A phenylalanine in a surface loop marked this site on the target, a bacterial response regulator. Beside it lay a helix bearing valine, alanine and leucine side chains, and several aspartates lined the edges of the patch. The binder was a helical minibinder of 65 residues.

Target sequence: MNGEHSPKFVAIVDDDQSVQSALKDLLESAGLSARCFGSAEEFLESDWRREIACLVTDVRMPGMSGLELQARLKAEGSLTPIIFITAHGDAKLRSRAMTAGAIEFLSKPFDDDFLLDRVRAALGG

Starting binder sequence: MSEEEKERIARALARLLEEEAPRLREKLGDEQFEADVRAFRTAVRIGAGRAVRALYERLARVVEQ

Computed backbone of the complex, before any changes:
């Protein structure tokens, strides 16, 4: 009888490879599994419905933005929790993201313990 | 991590990179060493203090080998 579940991951979507690496290391230091994507398009091409339990994404990226990614997931009926982390956040962007259902919207530099707490809460803590 | 802890670990890693650059370049290769320096700078810039600590611990082990 098959009873194995696929591992669940926190997805990191950011076009800066150094940011991807830093966020992956941060999440893994807390015992969380993470997968990195260099674009929203790359994320959407993955098996995210099955494998991704929480999405941490930048807002401003080449191609599809993080807010456009949020809208796309919502249009597809996804309940995947989304946390935004961005260097370019302002009150308008935060308001749009939160009104559309984001769990949290953080500016870089962020409080790493706060981010981890929000991710854990998103995963069912 | 507190801001004080983040500052302490960042200074420790900066010192390690500065003092052990020749040995780290020898063991990692120049390309990987430069990538690790970029990873350090980015982790500090975005506030990922635990990532700085993880990087420090890995590089300290490389130096000891």
């Amino acid at each position: 009888m098959n009873g194995e579940h696929s591992p669940k991951f926190v997805a990191i979507v950011d076009d800066d490879q150094s940011v991807q690496s830093a966020l992956k290391d941060l999440l893994e230091s807390a015992g969380l599994s993470a997968r990195c994507f260099g674009s929203a398009e790359e994320f959407l091409e993955s098996d995210w419905r099955r494998e991704i339990a929480c999405l941490v994404t930048d807002v401003r990226m080449p191609g599809m933005s993080g807010l456009e990614l949020q809208a796309r997931l919502k249009a597809e009926g996804s309940l995947t929790p989304i946390i935004f982390i961005t260097a370019h956040g302002d009150a308008k962007l935060r308001s749009r993201a939160m009104t559309a259902g984001a769990i949290e919207f953080l500016s870089k530099p962020f409080d790493d313990d706060f981010l981890l707490d929000r991710v854990r809460a998103a995963l069912g803590g | 991590m507190s801001e004080e802890e983040k500052e302490r670990i960042a200074r420790a890693l900066a010192r390690l990179l500065e003092e052990e650059a020749p040995r780290l370049r020898e063991k990692l290769g120049d390309e990987q060493f430069e990538a690790d320096v970029r990873a350090f700078r980015t982790a500090v810039r975005i506030g990922a203090g635990r990532a700085v600590r993880a990087l420090y611990e890995r590089l300290a082990r490389v130096v000891e080998q």

All structures and effects described here came from computer prediction, and none was confirmed by experiment.

In the starting model, binder Ile46, at the end of helix 2, rested against the target's Phe110, Val19, Leu23 and Lys108, and its backbone hydrogen-bonded to that of Phe110. Nearby, binder Thr42 lay on target Ser18 and Val19, while Arg45 paired with target Asp16. The following loop and the start of helix 3 covered target Ala22, Asp25, Leu26 and Leu116. Binder Met1, Lys6, Gly49 and Arg50 all made polar contacts with target Asp112. Each variant was compared with the parent sequence, meaning the best design up to that point.

With I46Y, predicted affinity decreased sharply. The parent's isoleucine had fitted among the nonpolar groups around target Phe110, whereas the tyrosine variant yielded no reliable model of the complex. A rigid ring with a polar hydroxyl was probably too much for that space.

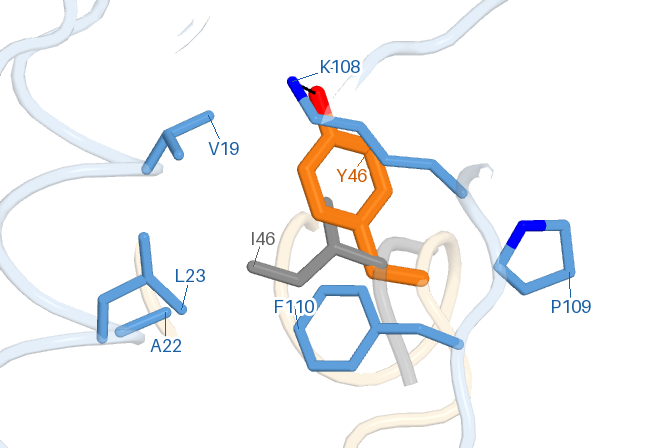
I46Y is shown with the old side chain in gray, the new one in orange and target residues, including Val19, Leu23 and Phe110, in blue. Throughout, dashed lines are the polar contacts of just the one model drawn; the discussion ignores those that don't recur across predictions.

The replacement I46V was predicted to be severely damaging, and it too left the binder without a dependable placement. Valine keeps isoleucine's branch near the backbone but is one carbon shorter. The result suggested that the extra reach toward target Val19, Leu23 and Phe110 mattered.

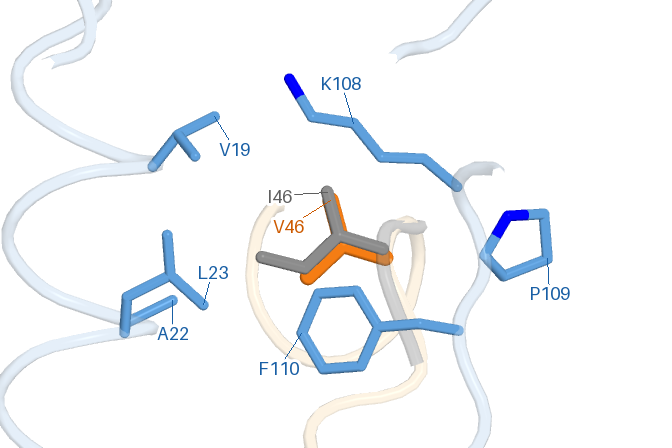
I46V is shown near target Val19, Leu23, Lys108 and Phe110.

I46M came out far behind in the prediction. Methionine kept the backbone hydrogen bond and the packing on target Val19, Leu23 and Phe110, but lost Lys108. Elsewhere, binder Met1 and Lys6 lost their bonds to target Asp112, and Ala48 left target Leu26. New contacts, from binder Thr42, Arg50 and Ala54 to target Ser18, Asp112 and Asp25 respectively, did not compensate. The flexible, unbranched chain seemed to seat the whole binder a little differently.

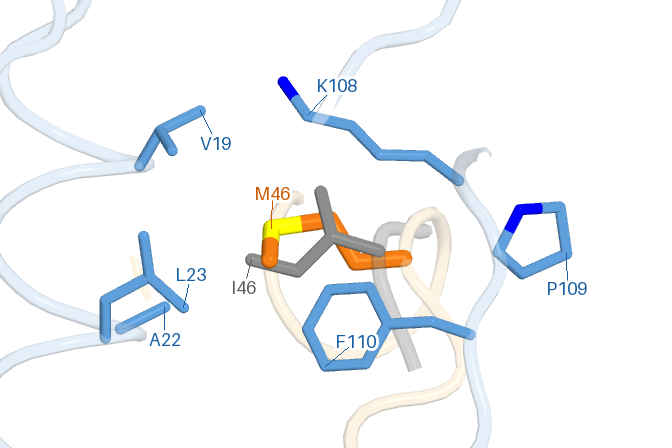
I46M is shown among target Val19, Leu23, Lys108 and Phe110.

For A43G+R45L, both in binder helix 2, the predicted effect was strongly negative. Ala43 had only grazed target Ala22, and Arg45 had formed the salt bridge to target Asp16. No credible complex emerged. Glycine tends to weaken helices, and leucine put a nonpolar group near an acidic residue, but the two effects could not be separated.

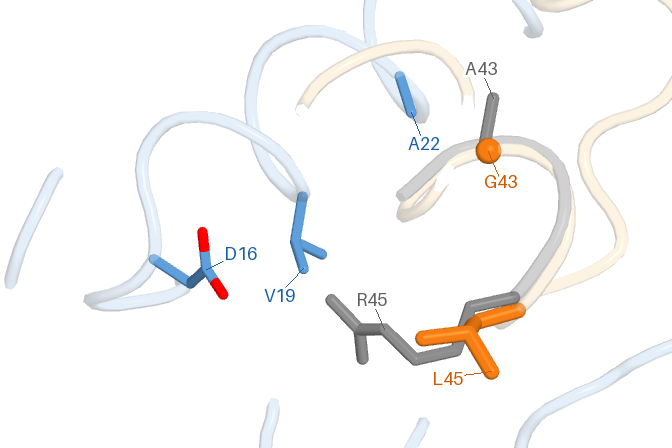
A43G+R45L is shown with target Asp16, Val19 and Ala22.

R38F+A51S lowered predicted affinity by a wide margin, with no trustworthy bound structure. In the parent, Arg38 of helix 2 had just brushed target Ser18, and Ala51 of helix 3 had nestled against target Ala22 and Asp25. An aromatic ring at a polar edge or a hydroxyl at a close contact could each have been responsible.

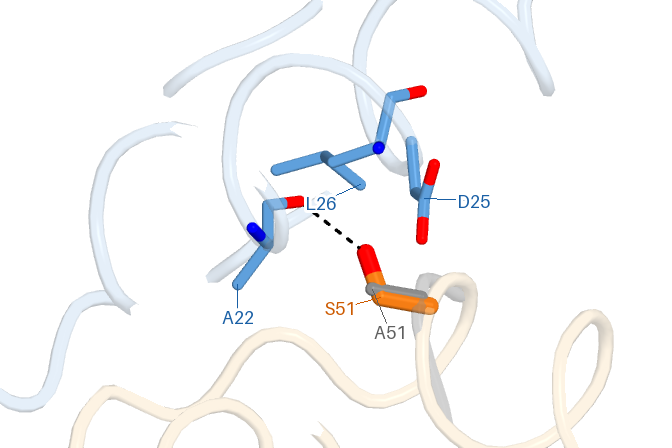
The A51S replacement is shown beside target Ala22, Asp25 and Leu26.

On its own, R38W was predicted to be highly damaging, and the binder's position became uncertain. The arginine's faint contact with target Ser18 did not explain so large a loss. Possibly a bulky aromatic group suited this rim of the interface poorly.

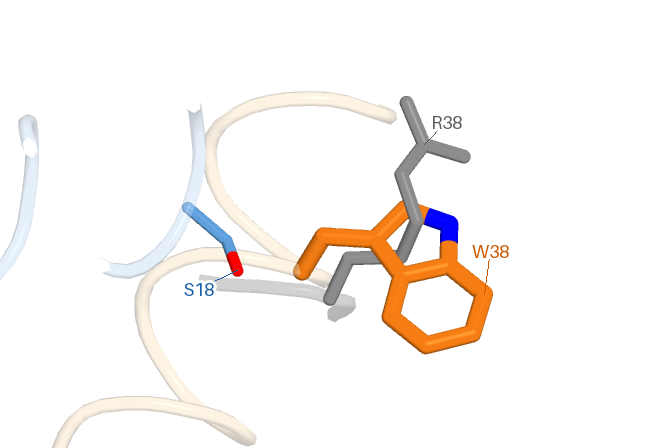
R38W is shown next to target Ser18.

G47K+R50V fell far behind the parent sequence in the prediction and gave no convincing complex. Gly47, in the binder's loop, had skimmed target Pro109, Phe110 and Asp112. Arg50 had lain along target Leu26 and Leu116, with a salt bridge to Asp113 and a backbone hydrogen bond to Asp112. Lysine may have crowded or strained the turn, and valine would lack arginine's reach and charge, though neither was tested alone.

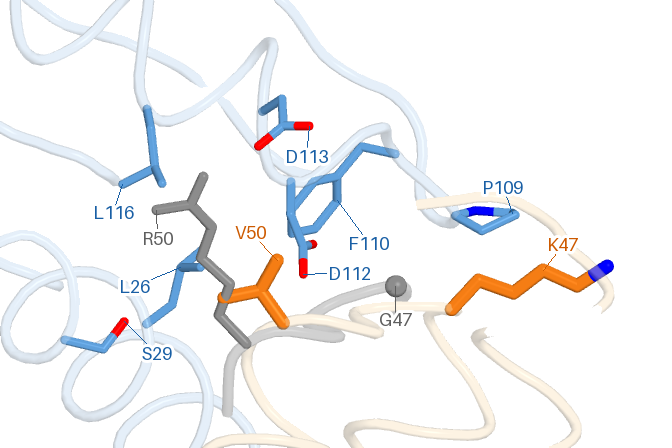
G47K+R50V is shown with target Leu26, Phe110, Asp112, Asp113 and Leu116.

A large decrease in predicted affinity followed M1T+A51S. Binder Met1 had hydrogen-bonded through its backbone to target Asp112 and Asp113, and Ala51 had sat against target Ala22 and Asp25. The variant could not be placed reliably. Both pairs containing A51S had now fared badly, which cast suspicion on the serine without isolating it.

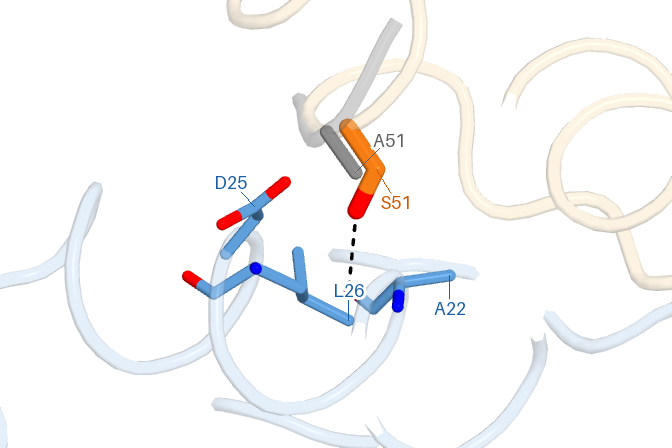
A51S from this pair is shown near target Ala22, Asp25 and Leu26.

The predicted effect of M1Y was also heavily negative, again without a dependable complex. Tyrosine could in principle have made the same backbone bonds to target Asp112 and Asp113, so the contacts offered no clear explanation. The side chain may have influenced how the binder's N-terminus settled.

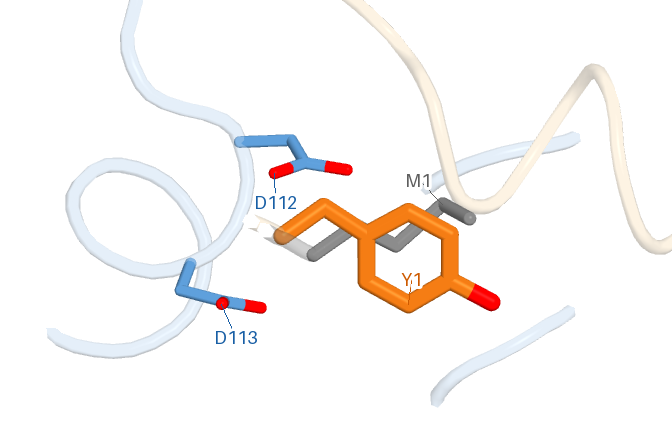
M1Y is shown beside target Asp112 and Asp113.

With R38E, predicted affinity increased. Like the arginine, the glutamate made only glancing contact with target Ser18, but binder Thr42, one helical turn away, gained a hydrogen bond to that serine. The gain may have been indirect, perhaps from easing repulsion among the arginines of helix 2. This variant became the parent sequence.

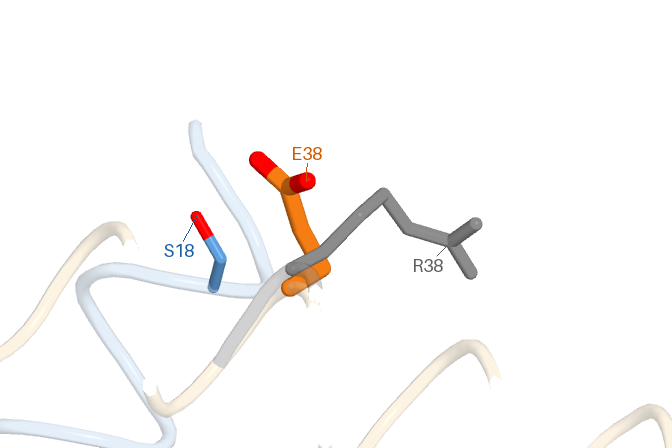
R38E is shown next to target Ser18.

Added to that parent, A43K+R45E was predicted to be advantageous. Where alanine had hardly reached target Ala22, binder Lys43 lay against Ala22 and Asp25 and formed a salt bridge with the latter. Lysine suits such a spot, with a hydrocarbon stem for packing and a charged tip for the carboxylate. Binder Glu45 gave up the salt bridge to target Asp16 and only grazed Pro109. The hydrogen bond from binder Thr42 to target Ser18 disappeared, as did Ala51's contact with target Ala22. Lys43 was the more visible contributor, but the credit belonged to the pair, and both replacements joined R38E in the parent sequence.

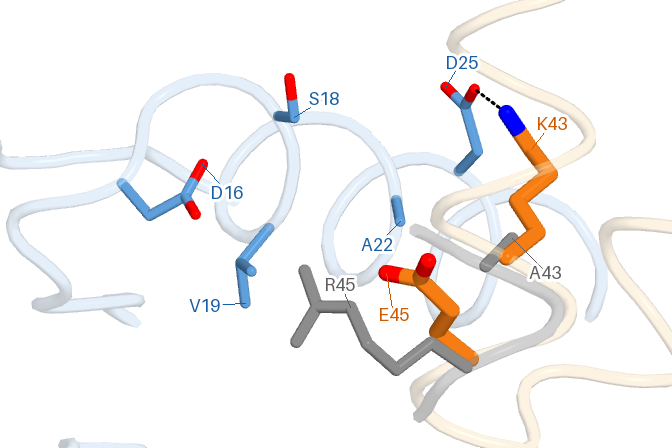
A43K+R45E is shown with target Asp16, Ser18, Val19, Ala22 and Asp25.

A51N brought a steep drop in predicted affinity. In this parent, binder Ala51 sat against target Asp25 and Leu26, and with asparagine no reliable complex was found. As a single replacement, it suggested that the position had little room for a larger, polar group.

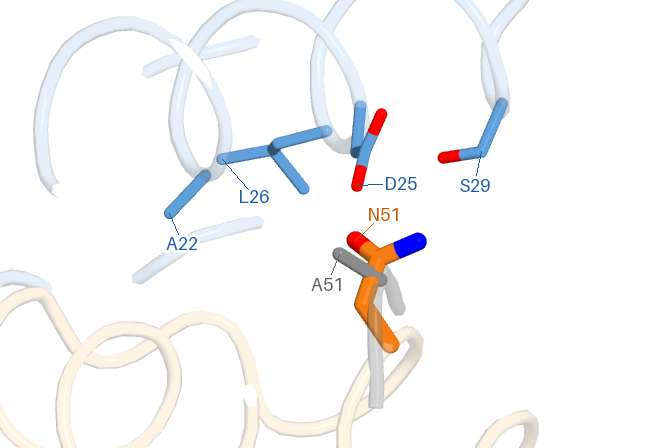
A51N is shown near target Ala22, Asp25, Leu26 and Ser29.

I46L came out behind in the prediction. Leucine preserved the backbone hydrogen bond and the contacts with target Lys108 and Phe110, but it touched Val19 instead of Ala22 and Leu23, which isoleucine reached in this parent. The two side chains are the same size, so the position of the branch probably made the difference.

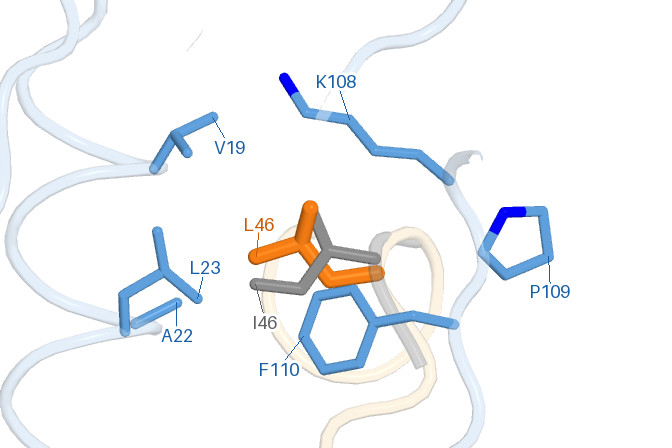
I46L is shown among target Val19, Ala22, Leu23, Lys108 and Phe110.

Predicted affinity decreased with M1R. The backbone bonds to target Asp112 and Asp113 vanished, and the arginine found no lasting partner. Binder Lys6 gained a salt bridge to target Asp113 but lost its hydrogen bond to Phe110, while binder Glu3 came close to the like-charged target Asp111. The N-terminal end had apparently shifted into a less favorable position.

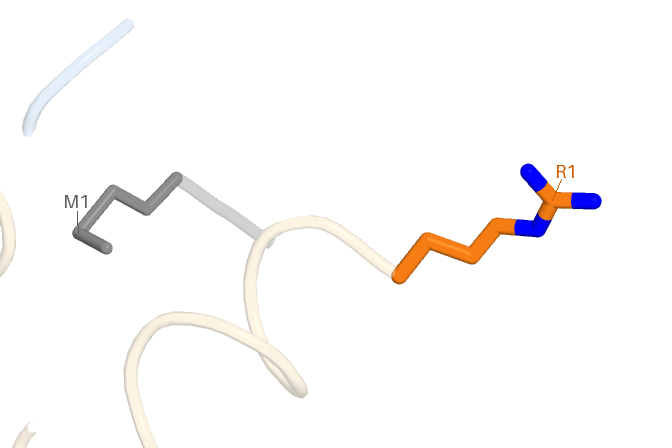
M1R is shown with the old binder overlaid on the new pose, with no target residue near enough to be drawn.

K6L+R50A was predicted to be very damaging and produced no credible bound arrangement. Lys6, in binder helix 1, had formed a salt bridge with target Asp112 and a hydrogen bond to the Phe110 backbone, neither of which a leucine side chain can make. Alanine would lose most of Arg50's reach over target Leu26 and Leu116. Removing that arginine from the vicinity of target Arg120 was evidently not enough to offset the losses.

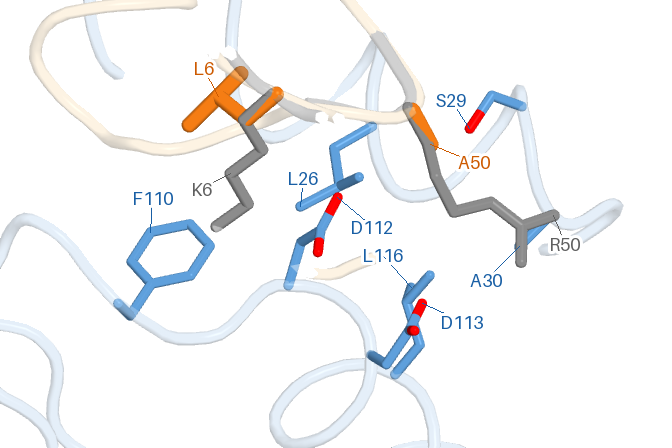
K6L+R50A is overlaid on the earlier design's pose, with target Leu26, Phe110, Asp112, Asp113 and Leu116.

K6N alone had a strongly negative predicted effect. Asparagine held no consistent contact with the target, and binder Met1 also lost its bond to target Asp112. Although polar, asparagine was probably too short to reach the Phe110 backbone, and it had no charge to pair with Asp112.

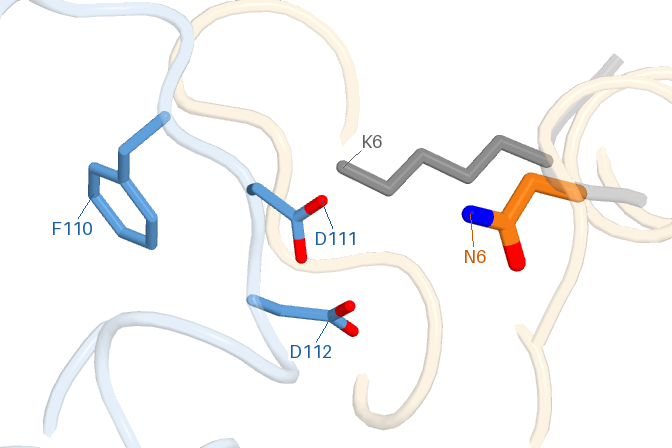
K6N is shown near target Phe110, Asp111 and Asp112.

R50D+A51E ended far behind in the prediction, with no dependable complex. Binder Arg50 and Ala51 had together covered target Leu26, with Leu116 and Asp25 to either side. The replacements put carboxylates over those leucines and near target Asp25, Asp112 and Asp113. Repulsion and lost packing were both plausible causes, and each replacement's share remained unknown.

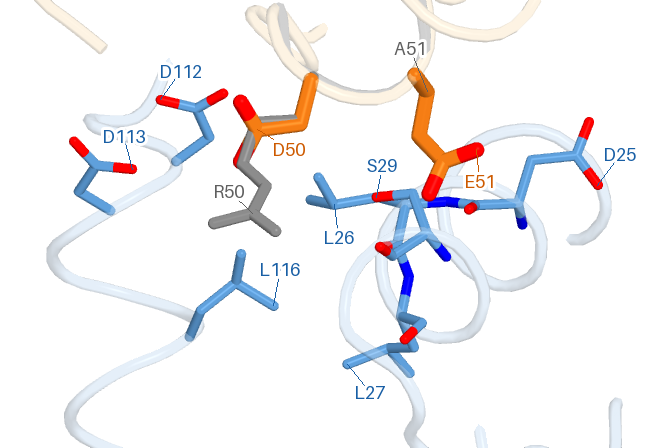
R50D+A51E is overlaid on the earlier design's pose, with target Asp25, Leu26, Asp112, Asp113 and Leu116.

The best design overall was R38E+A43K+R45E, which came out far ahead of the start in the prediction and had a confidently modelled interface.

Final binder sequence: MSEEEKERIARALARLLEEEAPRLREKLGDEQFEADVEAFRTKVEIGAGRAVRALYERLARVVEQ

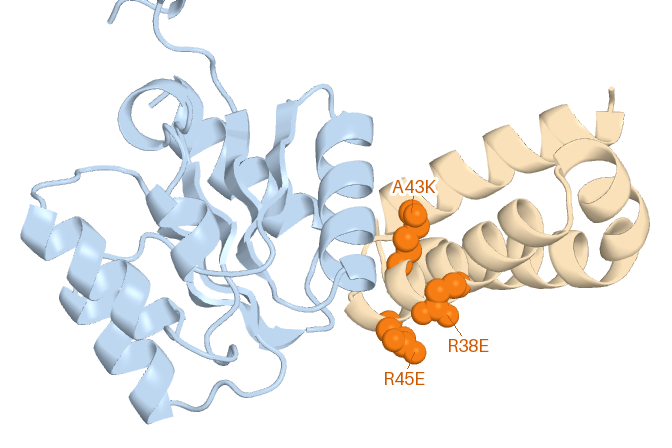
The final complex is shown with the target in pale blue, the binder in pale orange and the side chains that differ from the start as orange spheres.

For this target, the predictions favored isoleucine at binder position 46, packed among target Ala22, Leu23, Lys108 and Phe110 and bonded to the Phe110 backbone. Smaller, aromatic and differently shaped side chains all did worse. Around target Asp112, they favored the long, positive Lys6 and an unchanged Met1, supported by backbone bonds from Gly49 and Arg50. Over target Leu26, they favored a small Ala51 and the long Arg50, although the arginine was only ever replaced within pairs. Beside Thr42, which stayed on target Ser18 and Val19, the gains came from glutamate at binder position 38 and from Lys43, facing target Asp25, together with Glu45. The salt bridge to target Asp16 was dispensable in that combination. The predictions argued against aromatic residues at binder positions 1, 38 and 46, a short neutral side chain at 6, a larger polar one at 51, and an acidic pair at the start of helix 3.